# Substitutions in a minibinder against histone acetyltransferase HPA2

The target was histone acetyltransferase HPA2 from Hyalangium.

Target sequence: MECAVELVDLALTPNNKDYTVLVADRDGTLVGYACFGPTPMTEGTYDLYWIASDPTVRGQGVGASLISGMEADMRRRGARVIRIETSATEAYGPTRGFYASMKYTEEARFRDFYKVGDDLIILAKRL

Starting binder: GFDLIEVTSKSSKKLQKQVKEFLRRMLPEFREEMSKILSEEDLEFLELIMRETGKGELFPGDDKN

In silico complex, binder last:
Amino acid sequence: MECAVELVDLALTPNNKDYTVLVADRDGTLVGYACFGPTPMTEGTYDLYWIASDPTVRGQGVGASLISGMEADMRRRGARVIRIETSATEAYGPTRGFYASMKYTEEARFRDFYKVGDDLIILAKRL
Amino acid sequence: GFDLIEVTSKSSKKLQKQVKEFLRRMLPEFREEMSKILSEEDLEFLELIMRETGKGELFPGDDKN
């Protein structure tokens, strides 16, 4: 729980170059958050680290807007590949469907990576 | 609608605090929703993965309408 907040603290450090934070604001109330940045040890690869949307405003495109805003920022920075690590489990089916609707496709899969029946999926979009 | 805002060390203290408060609110809400479809063991494992990897997805996109 505190690990997500600690990442925000790192992103808010004056010399930070590793993390970018976008939020969605509706009339002074935050309804979305994303944190992303360049993948260490690579040239032009970027990761989405966190994405969160307020479920009370479902259907308003908050997640899609966060992803689109992230992609625009990454293009400005010269990103070539965006990758997203996600789970193959049924509980994450809607999440995988969301990324597919944003044109992310499966780049790699490590079967049973986390435990039996829970693969690590790496999704990617090339810019 | 809503606006997208980049948050940095130069953002207002109010906005910086709001980001952390948003996450502190969302994490328990996500845990509650996931507990409806995951066993306690699987939920604890999910939380361990998020803590150790520093990555997470909380209600990323339920609907595009």
């Amino acid at each position: 729980m505190e690990c997500a907040v600690e990442l925000v603290d790192l992103a808010l450090t004056p010399n930070n170059k590793d993390y970018t934070v976008l939020v969605a604001d509706r009339d002074g109330t935050l309804v979305g958050y994303a944190c992303f940045g360049p993948t260490p040890m690579t040239e032009g690869t970027y990761d989405l680290y966190w994405i969160a949307s307020d479920p009370t405003v479902r259907g308003q495109g908050v997640g899609a807007s966060l992803i689109s805003g992230m992609e625009a920022d990454m293009r400005r920075r010269g990103a070539r590949v965006i990758r997203i690590e996600t789970s193959a489990t049924e509980a994450y089916g809607p999440t995988r469907g969301f990324y597919a609707s944003m044109k992310y496709t499966e780049e790699a899969r490590f079967r049973d990576f986390y435990k039996v029946g829970d693969d690590l999926i790496i999704l990617a979009k090339r810019l | 609608g809503f606006d997208l805002i980049e948050v940095t060390s130069k953002s207002s203290k109010k906005l910086q605090k709001q980001v952390k408060e948003f996450l502190r609110r969302m994490l328990p809400e996500f845990r509650e929703e996931m507990s409806k479809i995951l066993s306690e063991e699987d939920l604890e494992f999910l939380e361990l993965i998020m803590r150790e990897t520093g990555k997470g997805e909380l209600f990323p996109g339920d609907d595009k309408n």

All structures and binding outcomes described here were predicted computationally, not measured.

## 1. Arg24Lys/Glu57Gln

Following Arg24Lys/Glu57Gln, predicted binding was essentially unchanged, and the starting binder remained the working design. In the binder's first helix, Lys24 still lay against target Val5. In its second strand, Gln57 kept a hydrogen bond to target Thr86, lost the one to Tyr99 and gained one to the Glu85 backbone. A neutral polar group of similar reach apparently sufficed.

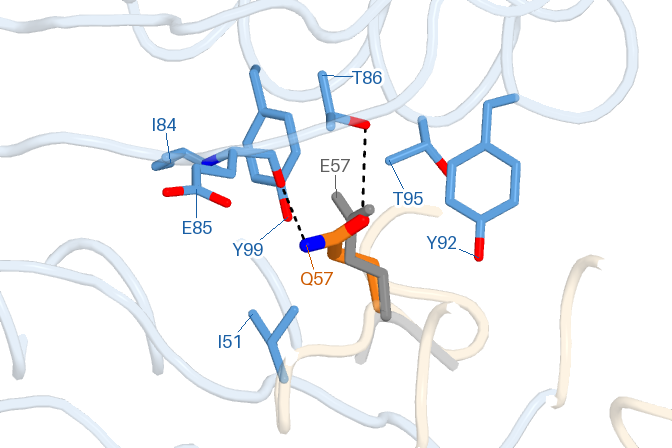
Glu57Gln with target Glu85, Thr86 and Tyr99; in close-ups, old side chains are gray, new ones orange and target residues blue. These views use one predicted model apiece and draw its polar contacts as dashes; the text goes by what most predictions agree on, which may be fewer bonds.

## 2. Val7Met/Phe30Trp/Glu57Val/Pro60Glu

Carrying Val7Met/Phe30Trp/Glu57Val/Pro60Glu, the binder was predicted to bind less well and was not retained. Short, nonpolar Val57 gave up the hydrogen bonds to target Thr86 and Tyr99. Loop residue Glu60 bonded to target Thr95 but left Ile51, placing a charge beside Phe98. Either change could have been costly. Met7 added contact with target Leu12, while position 30 still only grazed Tyr92.

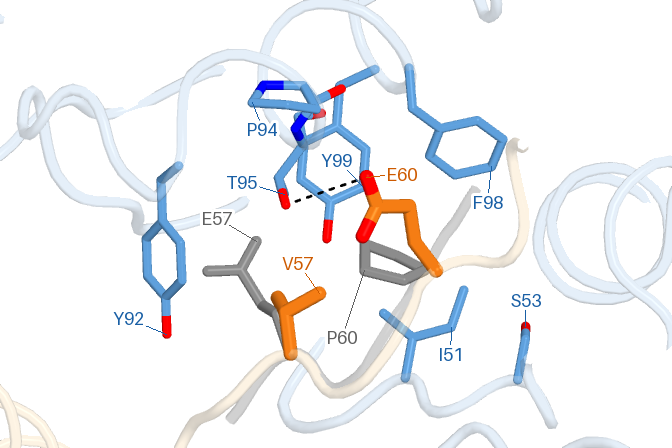
Glu57Val and Pro60Glu with target Ile51, Thr95, Phe98 and Tyr99.

## 3. Asp3Asn/Val19Ile/Leu38Phe/Leu58Tyr

For Asp3Asn/Val19Ile/Leu38Phe/Leu58Tyr, predicted binding was weaker, and the variant was set aside. Asn3 and Tyr58 preserved their backbone pairing, Ile19 reached target Leu30, and Phe38 settled against target Ala91 and Tyr92. However, binder Glu57 and Pro60 lost target Ile51, and Gly54 lost its hydrogen bond to target Trp50. The bulkier Tyr58 may have displaced its neighbors.

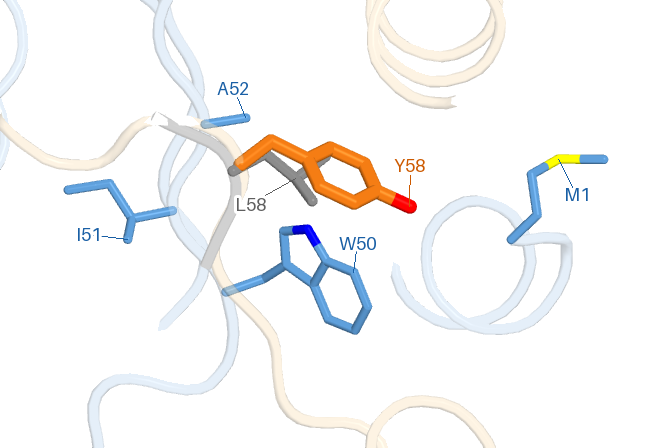
Leu58Tyr with target Trp50, Ile51 and Ala52.

## 4. Leu58Pro/Phe59Tyr

Leu58Pro/Phe59Tyr lowered predicted affinity and was not adopted. Binder Leu58 had paired through its backbone with target Ile51 and Ser53. Proline has no amide hydrogen to donate, and the Ile51 bond disappeared. Because Tyr59 reproduced the phenylalanine's contacts with target Ser53 and Pro55, the interrupted strand pairing was the likelier cause.

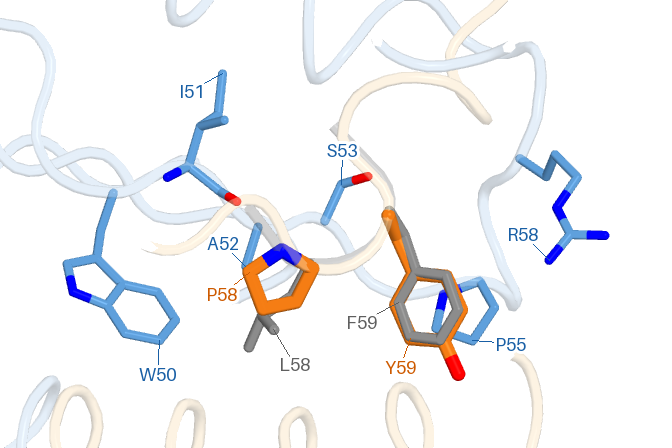
Leu58Pro and Phe59Tyr with target Ile51, Ser53 and Pro55.

## 5. Gly1Trp/Leu4Tyr/Ser9Met/Gly61Leu

The Gly1Trp/Leu4Tyr/Ser9Met/Gly61Leu variant was predicted to perform worse than the working design and was dropped. In the binder's first strand, Leu4 had nestled among target Ala24, Ser65 and Leu66; the larger tyrosine shifted to Leu22 and Gly69, suggesting a poor fit. Leu61 gained contacts with target Ile51, Thr95 and Phe98, but binder Leu58 lost its backbone bond to Ser53. Trp1 and Met9 found no new partners.

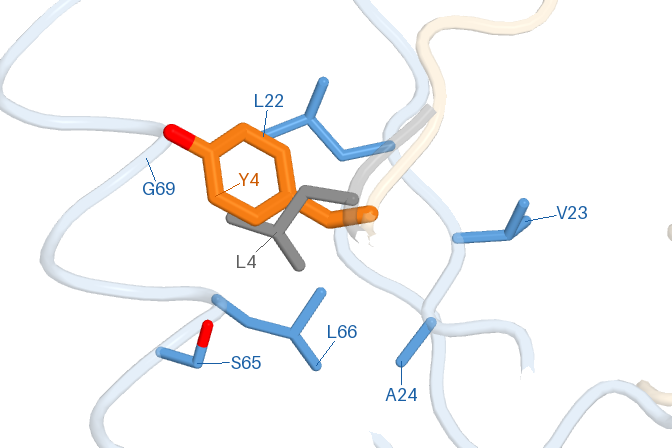
Leu4Tyr with target Leu22, Ala24, Ser65, Leu66 and Gly69.

## 6. Leu58Met/Asp62His

After Leu58Met/Asp62His, modelled binding was about the same, leaving the working design in place. Flexible, hydrophobic Met58 maintained the strand pairing and the contacts with target Trp50 and Ala52. His62 exchanged a salt bridge with target Arg58 for contact with Pro55, so that bridge appeared dispensable.

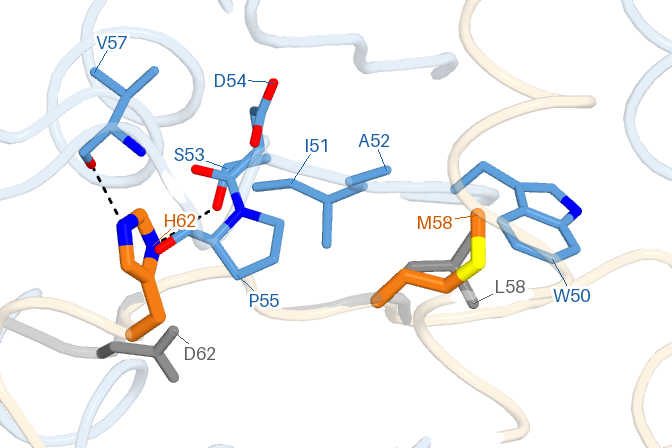
Leu58Met and Asp62His with target Trp50, Ala52 and Pro55.

## 7. Ile49Val/Lys55Arg

With Ile49Val/Lys55Arg, predicted binding improved, and this variant became the working design. Val49, in the binder's second helix, still touched target Tyr114. Loop residue Arg55, like the lysine, lay along target Tyr49 and formed salt bridges with Asp47 and Glu85, despite nearby Arg83. Its broad guanidinium group may have engaged these acids better, although neither substitution changed partners or was tested alone.

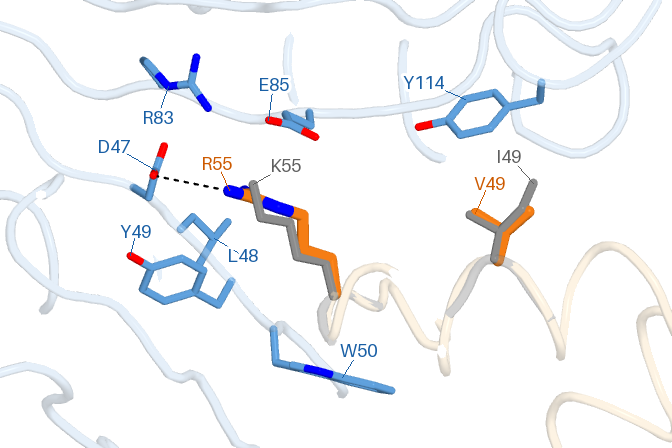
Ile49Val and Lys55Arg with target Asp47, Tyr49, Glu85 and Tyr114.

## 8. Glu21Asp/Pro28Lys/Pro60Val/Lys64Ala

For Glu21Asp/Pro28Lys/Pro60Val/Lys64Ala, predicted binding was stronger, and all four substitutions entered the working design. Only position 60 made persistent contact: valine kept target Ile51 and Phe98 and traded Thr95 for Ala52, plausibly suiting this hydrophobic patch. The others could have acted indirectly, for example by removing a proline from the binder's first helix.

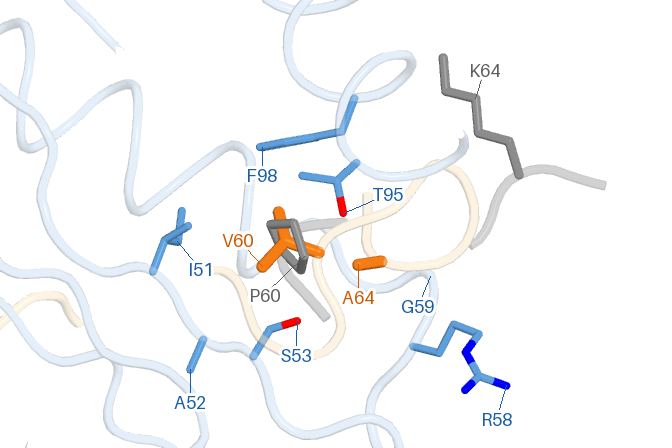
Pro60Val and Lys64Ala with target Ile51, Ala52, Thr95 and Phe98.

## 9. Arg24Ala/Glu57Asp

Arg24Ala/Glu57Asp reduced predicted affinity and was not kept. In the working design, binder Arg24 formed a salt bridge with target Glu2 and touched Val5; alanine did neither. The shorter Asp57 bonded to target Tyr99 instead of Thr86 and no longer reached Ile51. Lost side-chain length may have mattered at either site.

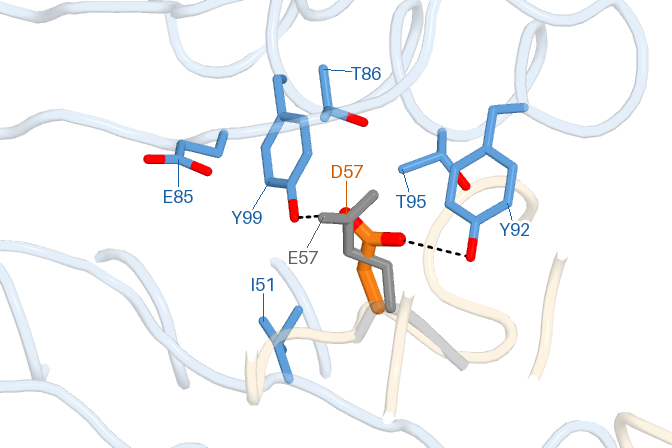
Glu57Asp with target Ile51, Thr86 and Tyr99.

## 10. Phe45Tyr/Val60Ile

The Phe45Tyr/Val60Ile variant was predicted to perform on par with the working design and did not replace it. In the binder's second helix, Tyr45 left target Tyr114 and hydrogen-bonded to Asp118, while binder Asp42 lost its salt bridge to Lys115. Ile60 kept the valine's hydrophobic partners and added target Thr95, suggesting room for a slightly larger aliphatic group.

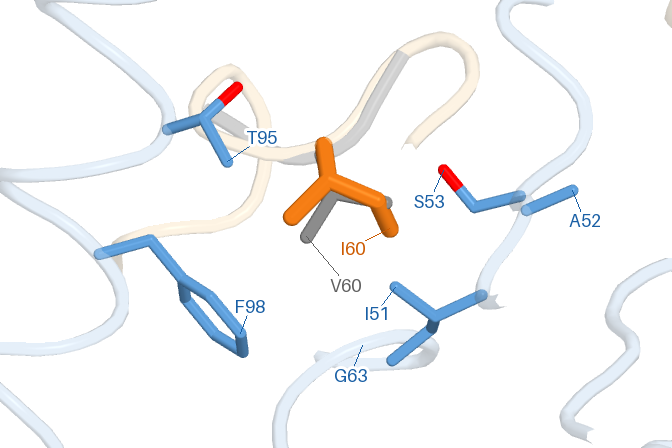
Val60Ile with target Ile51, Ala52, Thr95 and Phe98.

## 11. Thr8Val/Arg55Leu

Following Thr8Val/Arg55Leu, predicted binding was severely impaired, and the variant was discarded. Leu55 could not form salt bridges with target Asp47 and Glu85, and moved toward Thr86 and Tyr92. Neighboring binder residues Gly54, Gly56 and Glu57 also lost hydrogen bonds, as though the arginine had anchored the whole segment. Position 8 only skimmed target Leu12 in either form, making it a less likely cause.

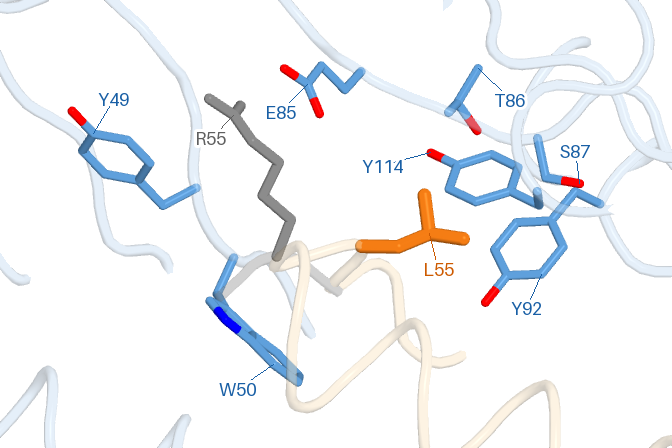
Arg55Leu with target Tyr49, Glu85, Thr86 and Tyr92.

## 12. Leu15Val/Arg51Ile/Arg55Glu/Val60Glu

Carrying Leu15Val/Arg51Ile/Arg55Glu/Val60Glu, the binder was predicted to bind far more weakly and was not pursued. Glu55 lost the salt bridges and set a negative charge beside target Glu85, probably repelling it. Glu60 abandoned the hydrophobic patch for a salt bridge with target Arg58. Val15 fell short of target Leu30, whereas Ile51 of the binder preserved contact with target Met1 and Cys3.

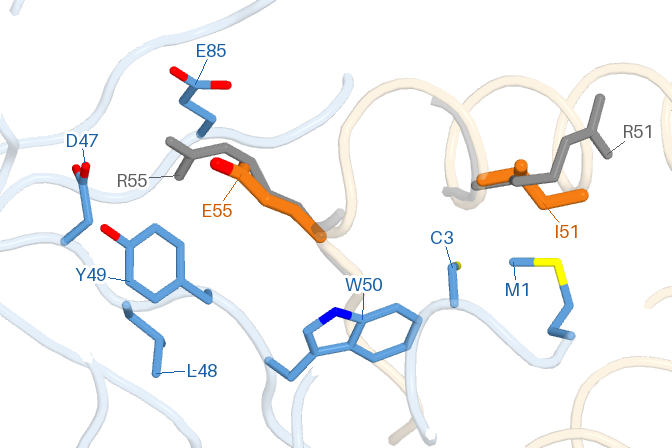
Arg51Ile and Arg55Glu with target Met1, Cys3, Asp47 and Glu85.

## 13. Arg55Met/Glu57Met

For Arg55Met/Glu57Met, computed binding was lower, so the working design stood. Met55 still lay along target Tyr49 and Glu85 but formed no salt bridges, and Met57 touched target Thr86 without hydrogen-bonding to it. Length alone seemed insufficient, although preserved packing may explain why the drop was smaller than in the Leu55 variant.

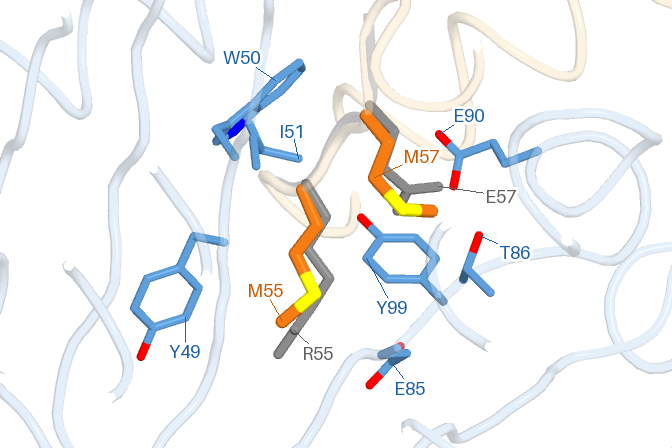
Arg55Met and Glu57Met with target Tyr49, Glu85 and Thr86.

## 14. Leu4Tyr/Arg24Met

Leu4Tyr/Arg24Met worsened predicted affinity and was not carried forward. Tyr4 hydrogen-bonded to target Ser65 but gave up Leu22 and Ala24, and binder Phe2 shifted away from target Gly61 and Ser65. Met24 kept target Val5 without the Glu2 salt bridge. Tyrosine again appeared to fit poorly, though it was never tested alone.

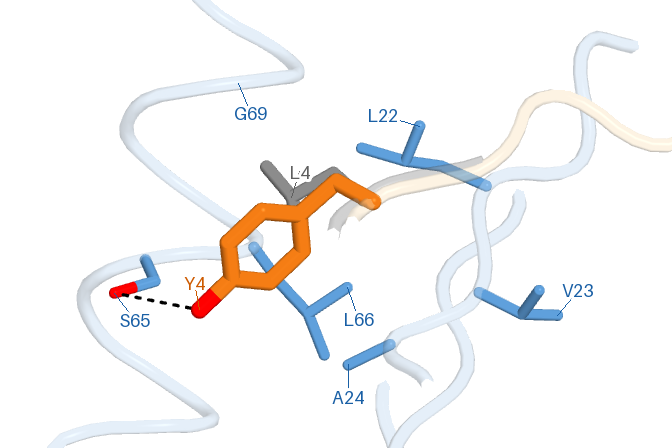
Leu4Tyr with target Leu22, Ala24 and Ser65.

## 15. Ile5Val/Phe45Met/Gly56Ala/Gly61Trp

The Ile5Val/Phe45Met/Gly56Ala/Gly61Trp variant roughly matched the working design in predicted binding and was not adopted. Val5 lost contact with target Asp25, and Met45 only brushed target Tyr114 and Asp118. Ala56 added contact with target Trp50, and Trp61 with Arg58 and Pro94. Backbone pairing at binder positions 5 and 56 survived, and gains may have offset losses.

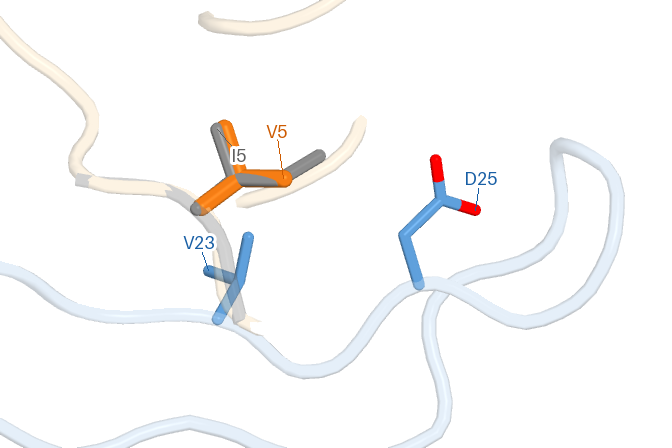
Ile5Val with target Val23 and Asp25.

## 16. Gln16Ile/Phe45Ile

After Gln16Ile/Phe45Ile, predicted binding held steady, and the working design was retained. Ile16 touched target Leu12 as the glutamine had, and Ile45 kept target Lys115 but lost Tyr114. Together with the methionine variant, this suggested that binder position 45 did not need an aromatic ring.

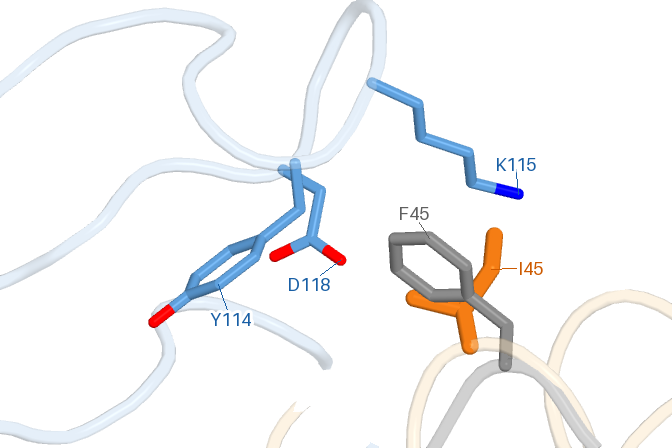
Phe45Ile with target Tyr114 and Lys115.

## 17. Phe2Leu/Leu46Pro

With Phe2Leu/Leu46Pro, the binder's predicted affinity fell, and the variant was not kept. Binder Phe2 had spanned target Arg26, Gly61, Val62 and Ser65, whereas the smaller leucine reached only Ala24 and Val62. Pro46 lost contact with target Tyr92 and may also have distorted the binder's second helix.

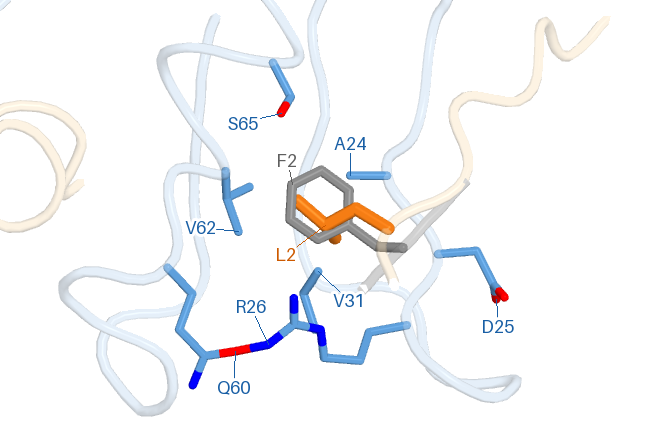
Phe2Leu with target Ala24, Arg26, Val62 and Ser65.

## Final design and target preferences

The best design was variant 8, which carried Glu21Asp/Pro28Lys/Ile49Val/Lys55Arg/Pro60Val/Lys64Ala relative to the start. It was predicted to bind better than the starting binder, with a confidently modelled interface.

Final binder: GFDLIEVTSKSSKKLQKQVKDFLRRMLKEFREEMSKILSEEDLEFLELVMRETGRGELFVGDDAN

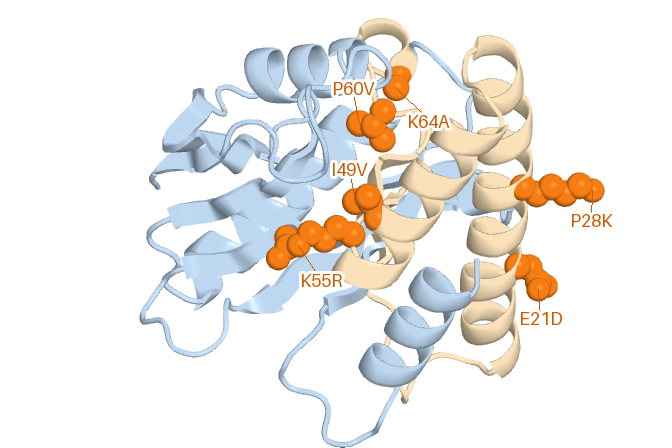
The final complex, with the target pale blue, the binder pale orange and side chains differing from the start as orange spheres.

The predictions favored a binder that paired its strands with target Val21–Asp25 and Tyr49–Ser53, and laid hydrophobic helix residues (Val19, Phe22 and Leu23) around target Tyr33. Although substitutions were always tested in combination, the clearest preference was for a long, positive side chain at binder position 55, facing target Asp47 and Glu85. Variants with a neutral or acidic residue there all had weaker predicted binding.

Elsewhere on the binder, the predictions favored glutamate or glutamine at 57 to hydrogen-bond with target Thr86, leucine or methionine at 58, and valine or isoleucine at 60 against target Ile51 and Phe98. They also supported keeping Phe2, Leu4 and a basic residue at 24, while position 45 was permissive. The choices to avoid, as judged from the poorer variants, were proline at 46 or 58, tyrosine at 4 or 58, a short or nonpolar residue at 57, and glutamate at 60.